The target was a transmembrane protein from Methylomonas.

Target sequence: MPAKQSFRIRKPGLPGPAKGPRRGWLLGWLLSGIVCATEQHQFSEHELKAAFLYNFAYFASWPDDDIHANFNICSYSASPVTPVLARLVDGERLHNRPFRLIVDPGSDRLSECQILFIPLQQERITAAALEQIKPYPVLTVSDIPDFEQRGGMIRLASEGRRIVPVIQMRNVSNGNLRISSKLLRSSHLVE

Starting binder sequence: MTVFEKIFSEFLKEKNKKDFWDFWLEEAIEKLFKAYNGKTEEEKEEFWKEFKEFLKEMRKEILKD

Predicted structure:
């Protein structure tokens, strides 16, 4: 049964990409396999971003005793993150509050969000959305470049194979929110 | 020992490092997706159930400190 023991270190340099089921005249697929490895890394980005969004609920604090029946995470169907996020929050609770995913909220519903994800695919709404939620404690998160410079709170930055939260602390404080030091330690803080 | 249990054991050794969330979580996702490549719908549901439990247990450990 333990036939597989040697893969621990077997990598002297940069070997061929031929691993798993793709081989032989699947050359297009072997080259696509290299591209697939790159795409597999990009494919992981949606899951990682969704995992960050889901877990931000546990690493941020909203003001006052929040009597809302649900913890609302808002996102947009144009993003491939949204269906992953839907699967993560389905049937889950923040303590006694059920999570609810609100997809494609109208501008009049943005104040209901505890977390608002404005994806790159919805970049055009950014200024209006941030203005609309300004009087409310909404944690704003995005994968739009320079989101934190546009008045956003957290940008999920892609850095090679990683996602790094870039947190504009002034925008968080101005939104009357707090972020746990556990998350801050793994984040790039601005100002 | 399941793949999740192995990954979680490694997480326990590394959870206090500065780059934990972005570095370690990404590695875990890659390993988990490799383990479930080519899944049927039933296998997809099991994968998501285990992944949610994994995230929940990781979160519990991080928040303990």
């Amino acid at each position: 049964m333990p036939a597989k023991q040697s893969f621990r270190i077997r990598k002297p340099g940069l070997p061929g990409p031929a691993k798993g089921p793709r081989r032989g005249w699947l050359l297009g697929w072997l080259l696509s396999g290299i591209v697939c490895a790159t795409e597999q890394h990009q494919f992981s980005e949606h899951e990682l971003k969704a995992a960050f969004l889901y877990n931000f609920a546990y690493f941020a604090s909203w003001p006052d005793d929040d009597i809302h029946a649900n913890f609302n995470i808002c996102s947009y169907s144009a993003s491939p993150v949204t269906p992953v996020l839907a699967r993560l929050v389905d049937g889950e609770r923040l303590h006694n509050r059920p999570f609810r995913l609100i997809v494609d909220p109208g501008s009049d519903r943005l104040s209901e969000c505890q977390i608002l994800f404005i994806p790159l695919q919805q970049e055009r709404i950014t200024a209006a959305a941030l203005e609309q939620i300004k009087p409310y404690p909404v944690l704003t998160v995005s994968d739009i470049p320079d989101f934190e410079q546009r008045g956003g709170m957290i940008r999920l930055a892609s850095e090679g194979r990683r996602i790094v939260p870039v947190i504009q602390m002034r925008n968080v404080s101005n939104g009357n929110l707090r972020i746990s030091s556990k998350l801050l330690r793994s984040s790039h803080l601005v100002e | 020992m399941t793949v999740f249990e192995k990954i979680f054991s490694e997480f326990l050794k590394e959870k206090n490092k500065k780059d934990f969330w972005d570095f370690w979580l990404e590695e875990a996702i890659e390993k988990l997706f490799k383990a479930y490549n080519g899944k049927t719908e039933e296998e997809k549901e099991e994968f998501w159930k285990e992944f949610k439990e994994f995230l929940k247990e990781m979160r519990k450990e991080i928040l303990k400190d």

Binding was never measured, and all structures and outcomes described here were computational predictions.

## Step 1: W21S/E30D

The first replacements examined were W21S/E30D, and predicted binding improved greatly over the starting design. Binder W21, in a loop, had lain against target F52, N55 and F59, whereas serine only grazed target F52 and S186. Shortening E30 in the binder's second helix removed a salt bridge to target R161.

Despite these losses, the binder shifted so that its D19 met target K182 and R185, and its F20 met target F52. Removing the bulky indole may have let the loop settle more favorably, although neither replacement was tested alone. This variant became the current lead.

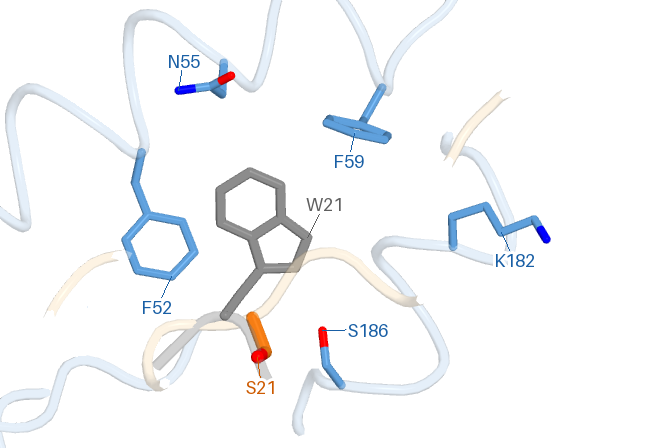
Binder W21S is shown near target F52, N55, F59 and S186, with the old side chain gray, the new one orange and target residues blue. Only one of the repeated predictions is pictured each time, with dashes for its possible hydrogen bonds; the discussion ignores those that don't recur across predictions.

## Step 2: W48F/I62E

The W48F/I62E variant was predicted to bind more weakly than the current lead. Both positions lay in the third helix, and the binder adopted a different pose. Its smaller ring at 48 kept target V84 and L88 but exchanged R87 for F43 and E47. Glutamate at 62 stayed against target F59, lost K182 and hydrogen-bonded to S180. Placing a charge beside an aromatic surface may have been costly.

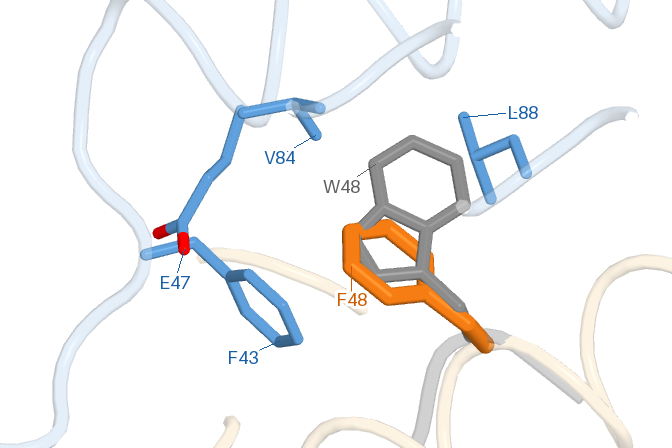
Binder W48F is shown with target F43, E47, V84 and L88, the old binder overlaid on the new pose.

## Step 3: W24F/W48F

With W24F/W48F applied, modelled binding was reduced. Neither side chain at binder position 24, in the second helix, steadily engaged the target, and F48 retained target V84, R87 and L88. The pose nevertheless shifted, separating binder D19 from target K182 and R185, and binder F20 from target F52. The penalty may therefore have arisen indirectly, at the loop.

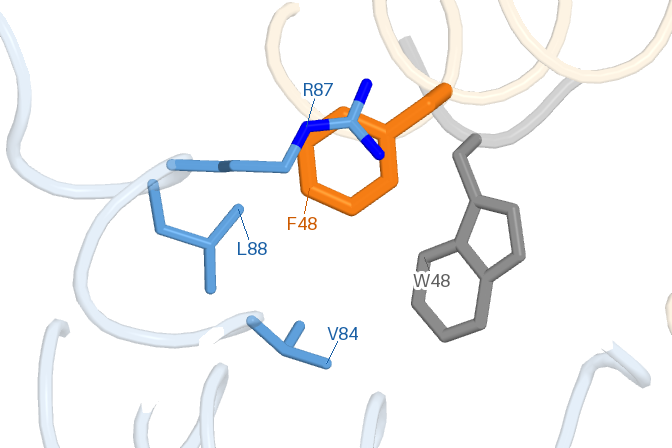
Binder W48F appears beside target V84, R87 and L88, with the old binder superimposed on the new pose.

## Step 4: I29L/W48F

The next pair was I29L/W48F, and predicted binding worsened. Binder I29, in the second helix, had rested against target S44, E47 and L48. In the variant's different pose, leucine kept only L48 of these and reached target R162, while position 48 of the binder kept its partners. The altered branching at 29 perhaps fitted less well, but its effect was not isolated.

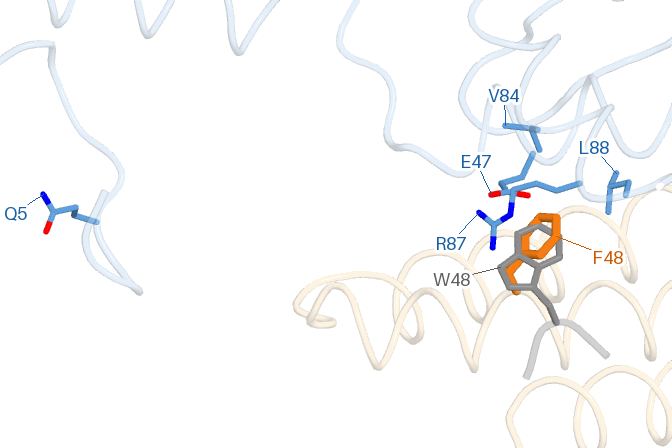
Binder W48F is shown among target E47, V84, R87 and L88.

## Step 5: F8L/W48F/L63F

Computed binding of the F8L/W48F/L63F variant was far weaker than that of the current lead. Binder F8, in the first helix, had made no steady target contact, whereas W48 had met target V84, R87 and L88, and binder L63, late in the third helix, had met target F59. No reliable pose emerged, so disturbed internal packing and crowding at F59 remained conjectures.

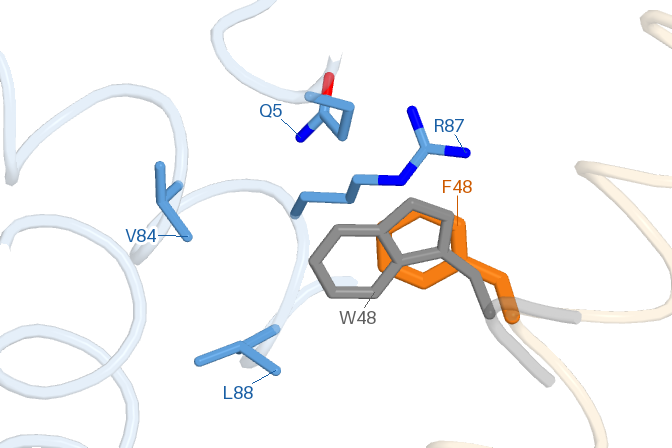
Binder W48F is drawn with target V84, R87 and L88, the variant placed on the earlier pose.

## Step 6: K18I/D19N

With K18I/D19N in the loop, binding was expected to be greatly reduced. Binder K18 had only brushed target K182, and isoleucine found no steady partner. Binder D19 had contacted target K182 and formed a salt bridge with R185, whereas neutral asparagine merely grazed target S186. The backbone hydrogen bond between binder F20 and target K182 also disappeared, suggesting that the charge at 19 helped to position the loop.

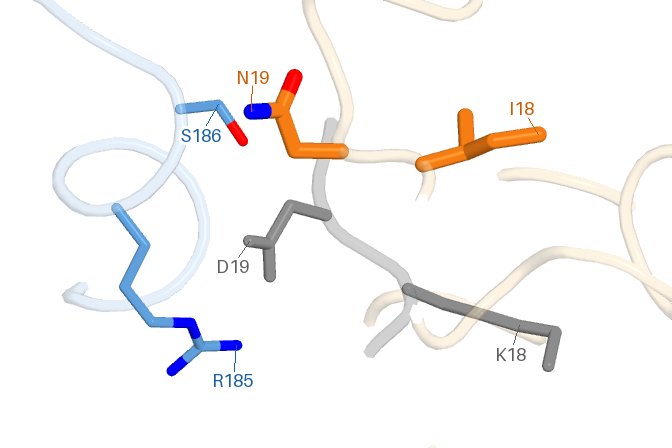
Binder K18I/D19N is shown with target R185 and S186, the old binder overlaid on the new pose.

## Step 7: E26Q/R59K

When E26Q/R59K was examined, predicted binding worsened sharply. Binder R59, in the third helix, had lain against target Y54, Y58 and F59 and hydrogen-bonded to N55; lysine retained only Y58. Arginine's flat guanidinium group plausibly suited this aromatic patch better. The pose also changed, and second-helix position 26 exchanged target L48 and a salt bridge to R161 for F52 and a hydrogen bond to the I163 backbone.

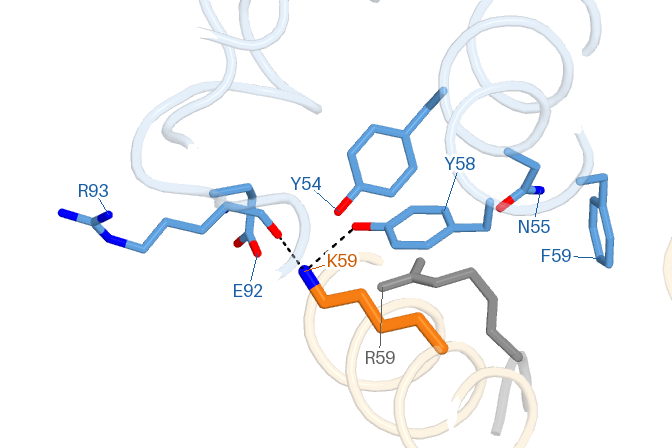
Binder R59K appears beside target Y54, N55, Y58 and F59.

## Step 8: F51H/I62R

The F51H/I62R variant was predicted to bind far more weakly than the current lead. In the third helix, binder F51 had contacted target L88, and binder I62 target F59 and K182. The variant could not be placed with confidence. Both replacements put polar groups at hydrophobic contacts, and arginine may also have been repelled by target K182.

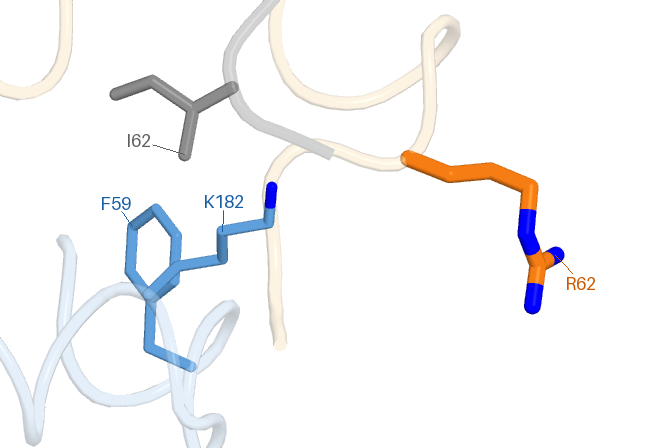
Binder I62R is drawn with target F59 and K182, the variant placed on the earlier pose.

## Step 9: F20L/F33K/W48F

With F20L/F33K/W48F applied, modelled binding was enhanced. In the second helix, binder F33 had touched target F43 and E47; lysine gave up F43 but formed a salt bridge with E47. In the loop, binder L20 kept target F59 and a hydrogen bond to S186, while losing F52, N55 and the backbone bond to K182. Binder D19 and S21 gained hydrogen bonds to target S186, and position 48 kept its partners.

The new polar contacts may have outweighed the losses. W48F had previously appeared only in poorer variants and was possibly just tolerated here. All three replacements passed into the current lead.

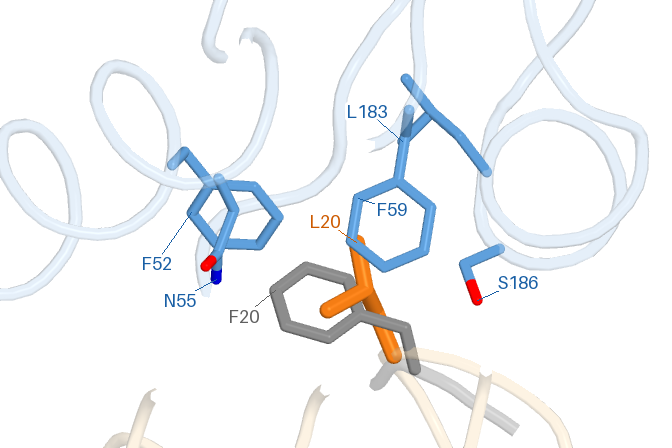
Binder F20L is shown with target F52, N55, F59 and S186, the old binder overlaid on the new pose.

## Step 10: L25Y/E45Q/R59Y

The next combination was L25Y/E45Q/R59Y, and predicted binding fell steeply. Binder L25, in the second helix, had contacted target L48, and binder E45, in the third, had paired with target R87. Binder R59 had engaged target N55 and the surrounding aromatics. No dependable pose was obtained, but two bulky rings and two lost charges offered several possible causes.

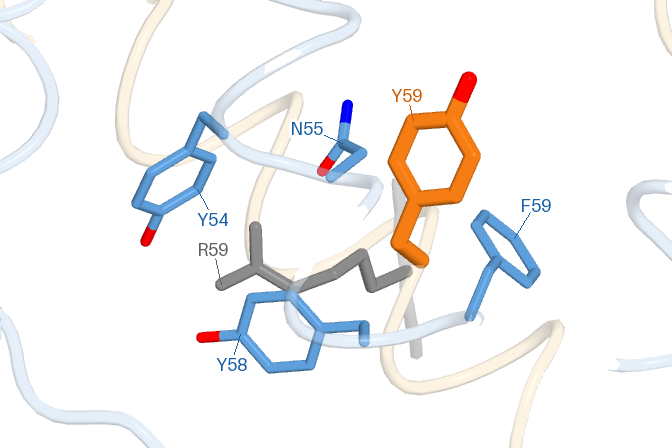
Binder R59Y is shown among target Y54, N55, Y58 and F59.

## Step 11: K34P/K39E/I62L

Computed binding of the K34P/K39E/I62L variant was far weaker than that of the current lead. Neither binder lysine had had a steady partner; P34 only skimmed target Q40, and loop residue E39 remained free. Binder L62 kept target F59 and its backbone hydrogen bond to K182, but no longer nestled against that lysine. Proline may have distorted the second helix, consistent with binder L25 losing target L48.

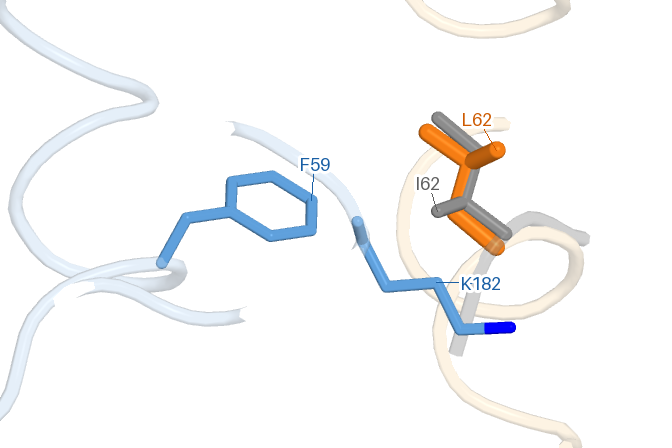
Binder I62L appears beside target F59 and K182.

## Step 12: D19E/E26D

With D19E/E26D applied, binding was expected to be reduced. The longer binder E19 kept the salt bridge to target R185 but lost K182 and the hydrogen bond to S186. The shorter binder D26 kept its bridge to target R162 but lost L48. As both charges were conserved, side-chain reach apparently mattered at one or both sites.

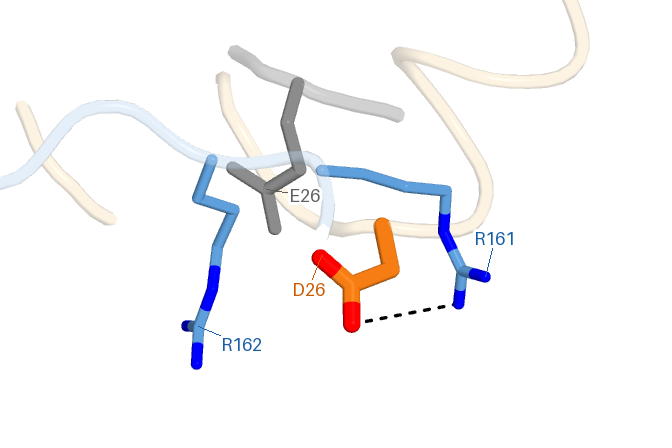
Binder E26D is shown with target R161 and R162, the old binder superimposed on the new pose.

## Step 13: D30W/Y36S

When D30W/Y36S was examined, predicted binding improved. In the second helix, binder D30 had hydrogen-bonded to target S44 and paired with R161, whereas tryptophan lay against target H41. Position 36 had no steady contact before or after. As the pose shifted, binder K17 and D19 settled against target R185, despite the like charge of K17, while D19 and S21 lost their hydrogen bonds to target S186. The broad indole surface may have been worth more than the polar contacts it displaced. Both replacements entered the current lead.

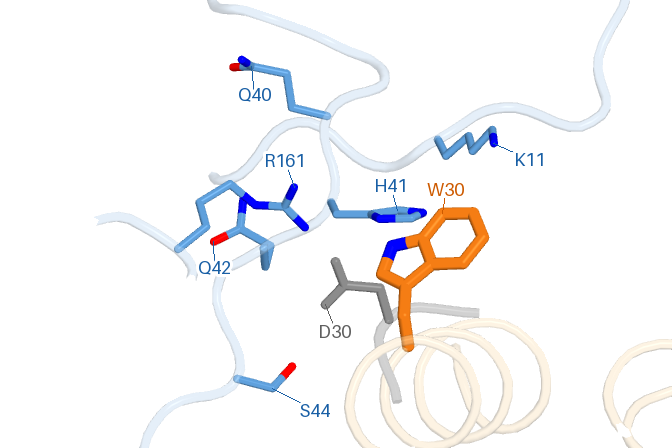
Binder D30W is shown near target H41, S44 and R161.

## Step 14: L32I/I62E

The L32I/I62E variant was predicted to bind far more weakly than the current lead, and its pose was uncertain. Binder L32, in the second helix, had had no steady partner, whereas I62 had engaged target F59 and K182. As in step 2, a carboxylate beside F59 was a plausible liability, even with a lysine nearby.

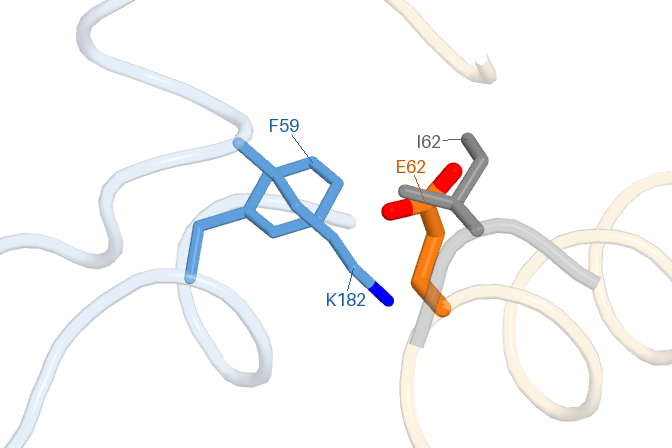
Binder I62E appears beside target F59 and K182.

## Step 15: E61Y/L63F

With E61Y/L63F applied, modelled binding was greatly reduced. Binder E61 had not steadily touched the target, while L63 had rested on target F59. As with L63F in step 5, no reliable pose resulted. The end of the third helix may have lacked room for aromatic rings, although L63F was never tested alone.

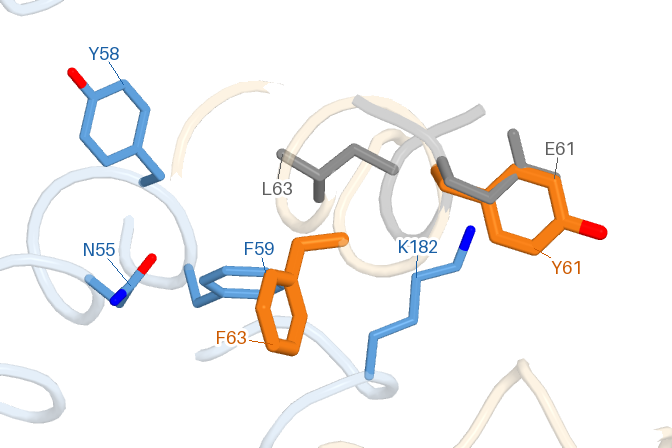
Binder E61Y/L63F is drawn with target N55, Y58, F59 and K182, the variant placed on the earlier pose.

## Step 16: W30D/I62E

The next pair was W30D/I62E, and predicted binding worsened markedly. It removed the binder's indole from target H41 and again put an acid at the position facing target F59 and K182. No trustworthy pose was found, and the two effects could not be separated.

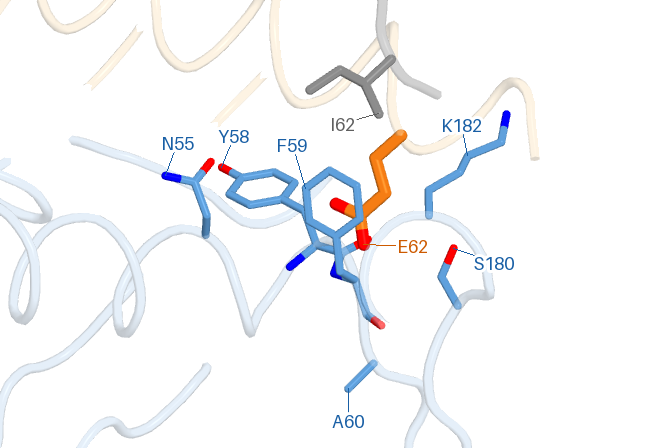
Binder I62E is shown near target F59, S180 and K182, the variant overlaid on the earlier pose.

## Step 17: W30D/D65Q

Computed binding of the W30D/D65Q variant was far weaker than that of the current lead. Binder D30 recovered its salt bridge to target R161 but lost H41, and the shifted loop lost contacts with target K182 and R185. The binder's terminal residue 65 only grazed K182 in either form, so losing tryptophan was the likelier cause.

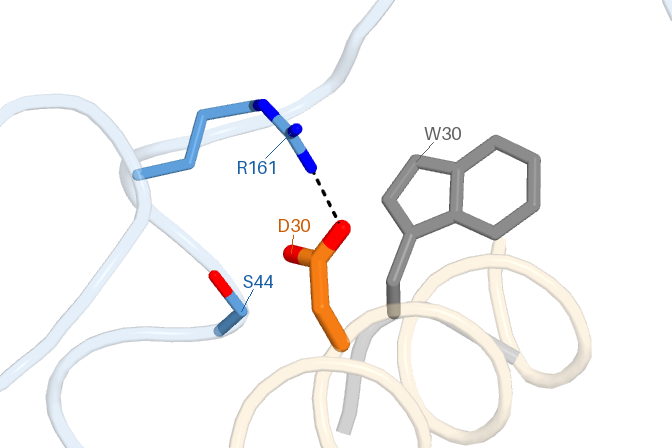
Binder W30D is shown with target S44 and R161, the old binder overlaid on the new pose.

## Step 18: F51I/K56R

With F51I/K56R in the third helix, binding was expected to be greatly reduced. Binder F51 had contacted target L88, and binder K56 had paired with target E92. Hydrophobicity and charge were preserved, which suggested that shape mattered, but no pose was firm enough for contacts to explain the result.

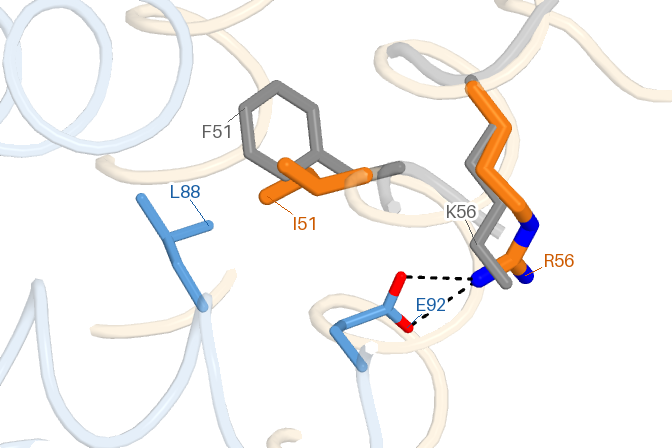
Binder F51I/K56R appears beside target L88 and E92.

## The preferred design and its interface

The best design overall arose in step 13. It differed from the start by F20L/W21S/E30W/F33K/Y36S/W48F and was predicted to bind far better, with a confidently modelled interface.

Final binder sequence: MTVFEKIFSEFLKEKNKKDLSDFWLEEAIWKLKKASNGKTEEEKEEFFKEFKEFLKEMRKEILKD

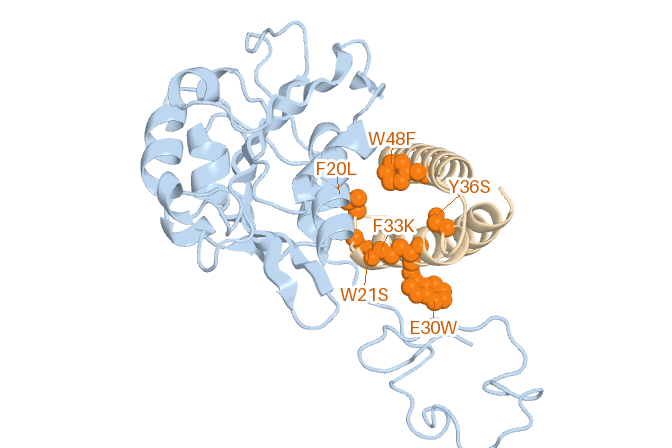
The final complex is shown with the target pale blue, the binder pale orange and side chains differing from the start as orange spheres.

The predictions favored a hydrophobic center: binder L20 against target F52, F56 and F59; binder L25 and I29 against target L48; binder F48 and F51 against target L88; and binder I62 and L63 against target F59. They also favored designs with a small residue at binder position 21, tryptophan at 30 beside target H41, and arginine at 59 among target Y54, N55, Y58 and F59. Complementary charges surrounded this center, with binder D19, D22 and E45 meeting target R185, R162 and R87, respectively, binder K33 meeting target E47, and binder K52 and K56 meeting target E92.

Because replacements always came in groups, individual preferences remained inferences. Within that limit, the predictions argued against charge at binder position 62, added bulk at 63, proline within the second helix, and replacing D19, W30, F51 or R59.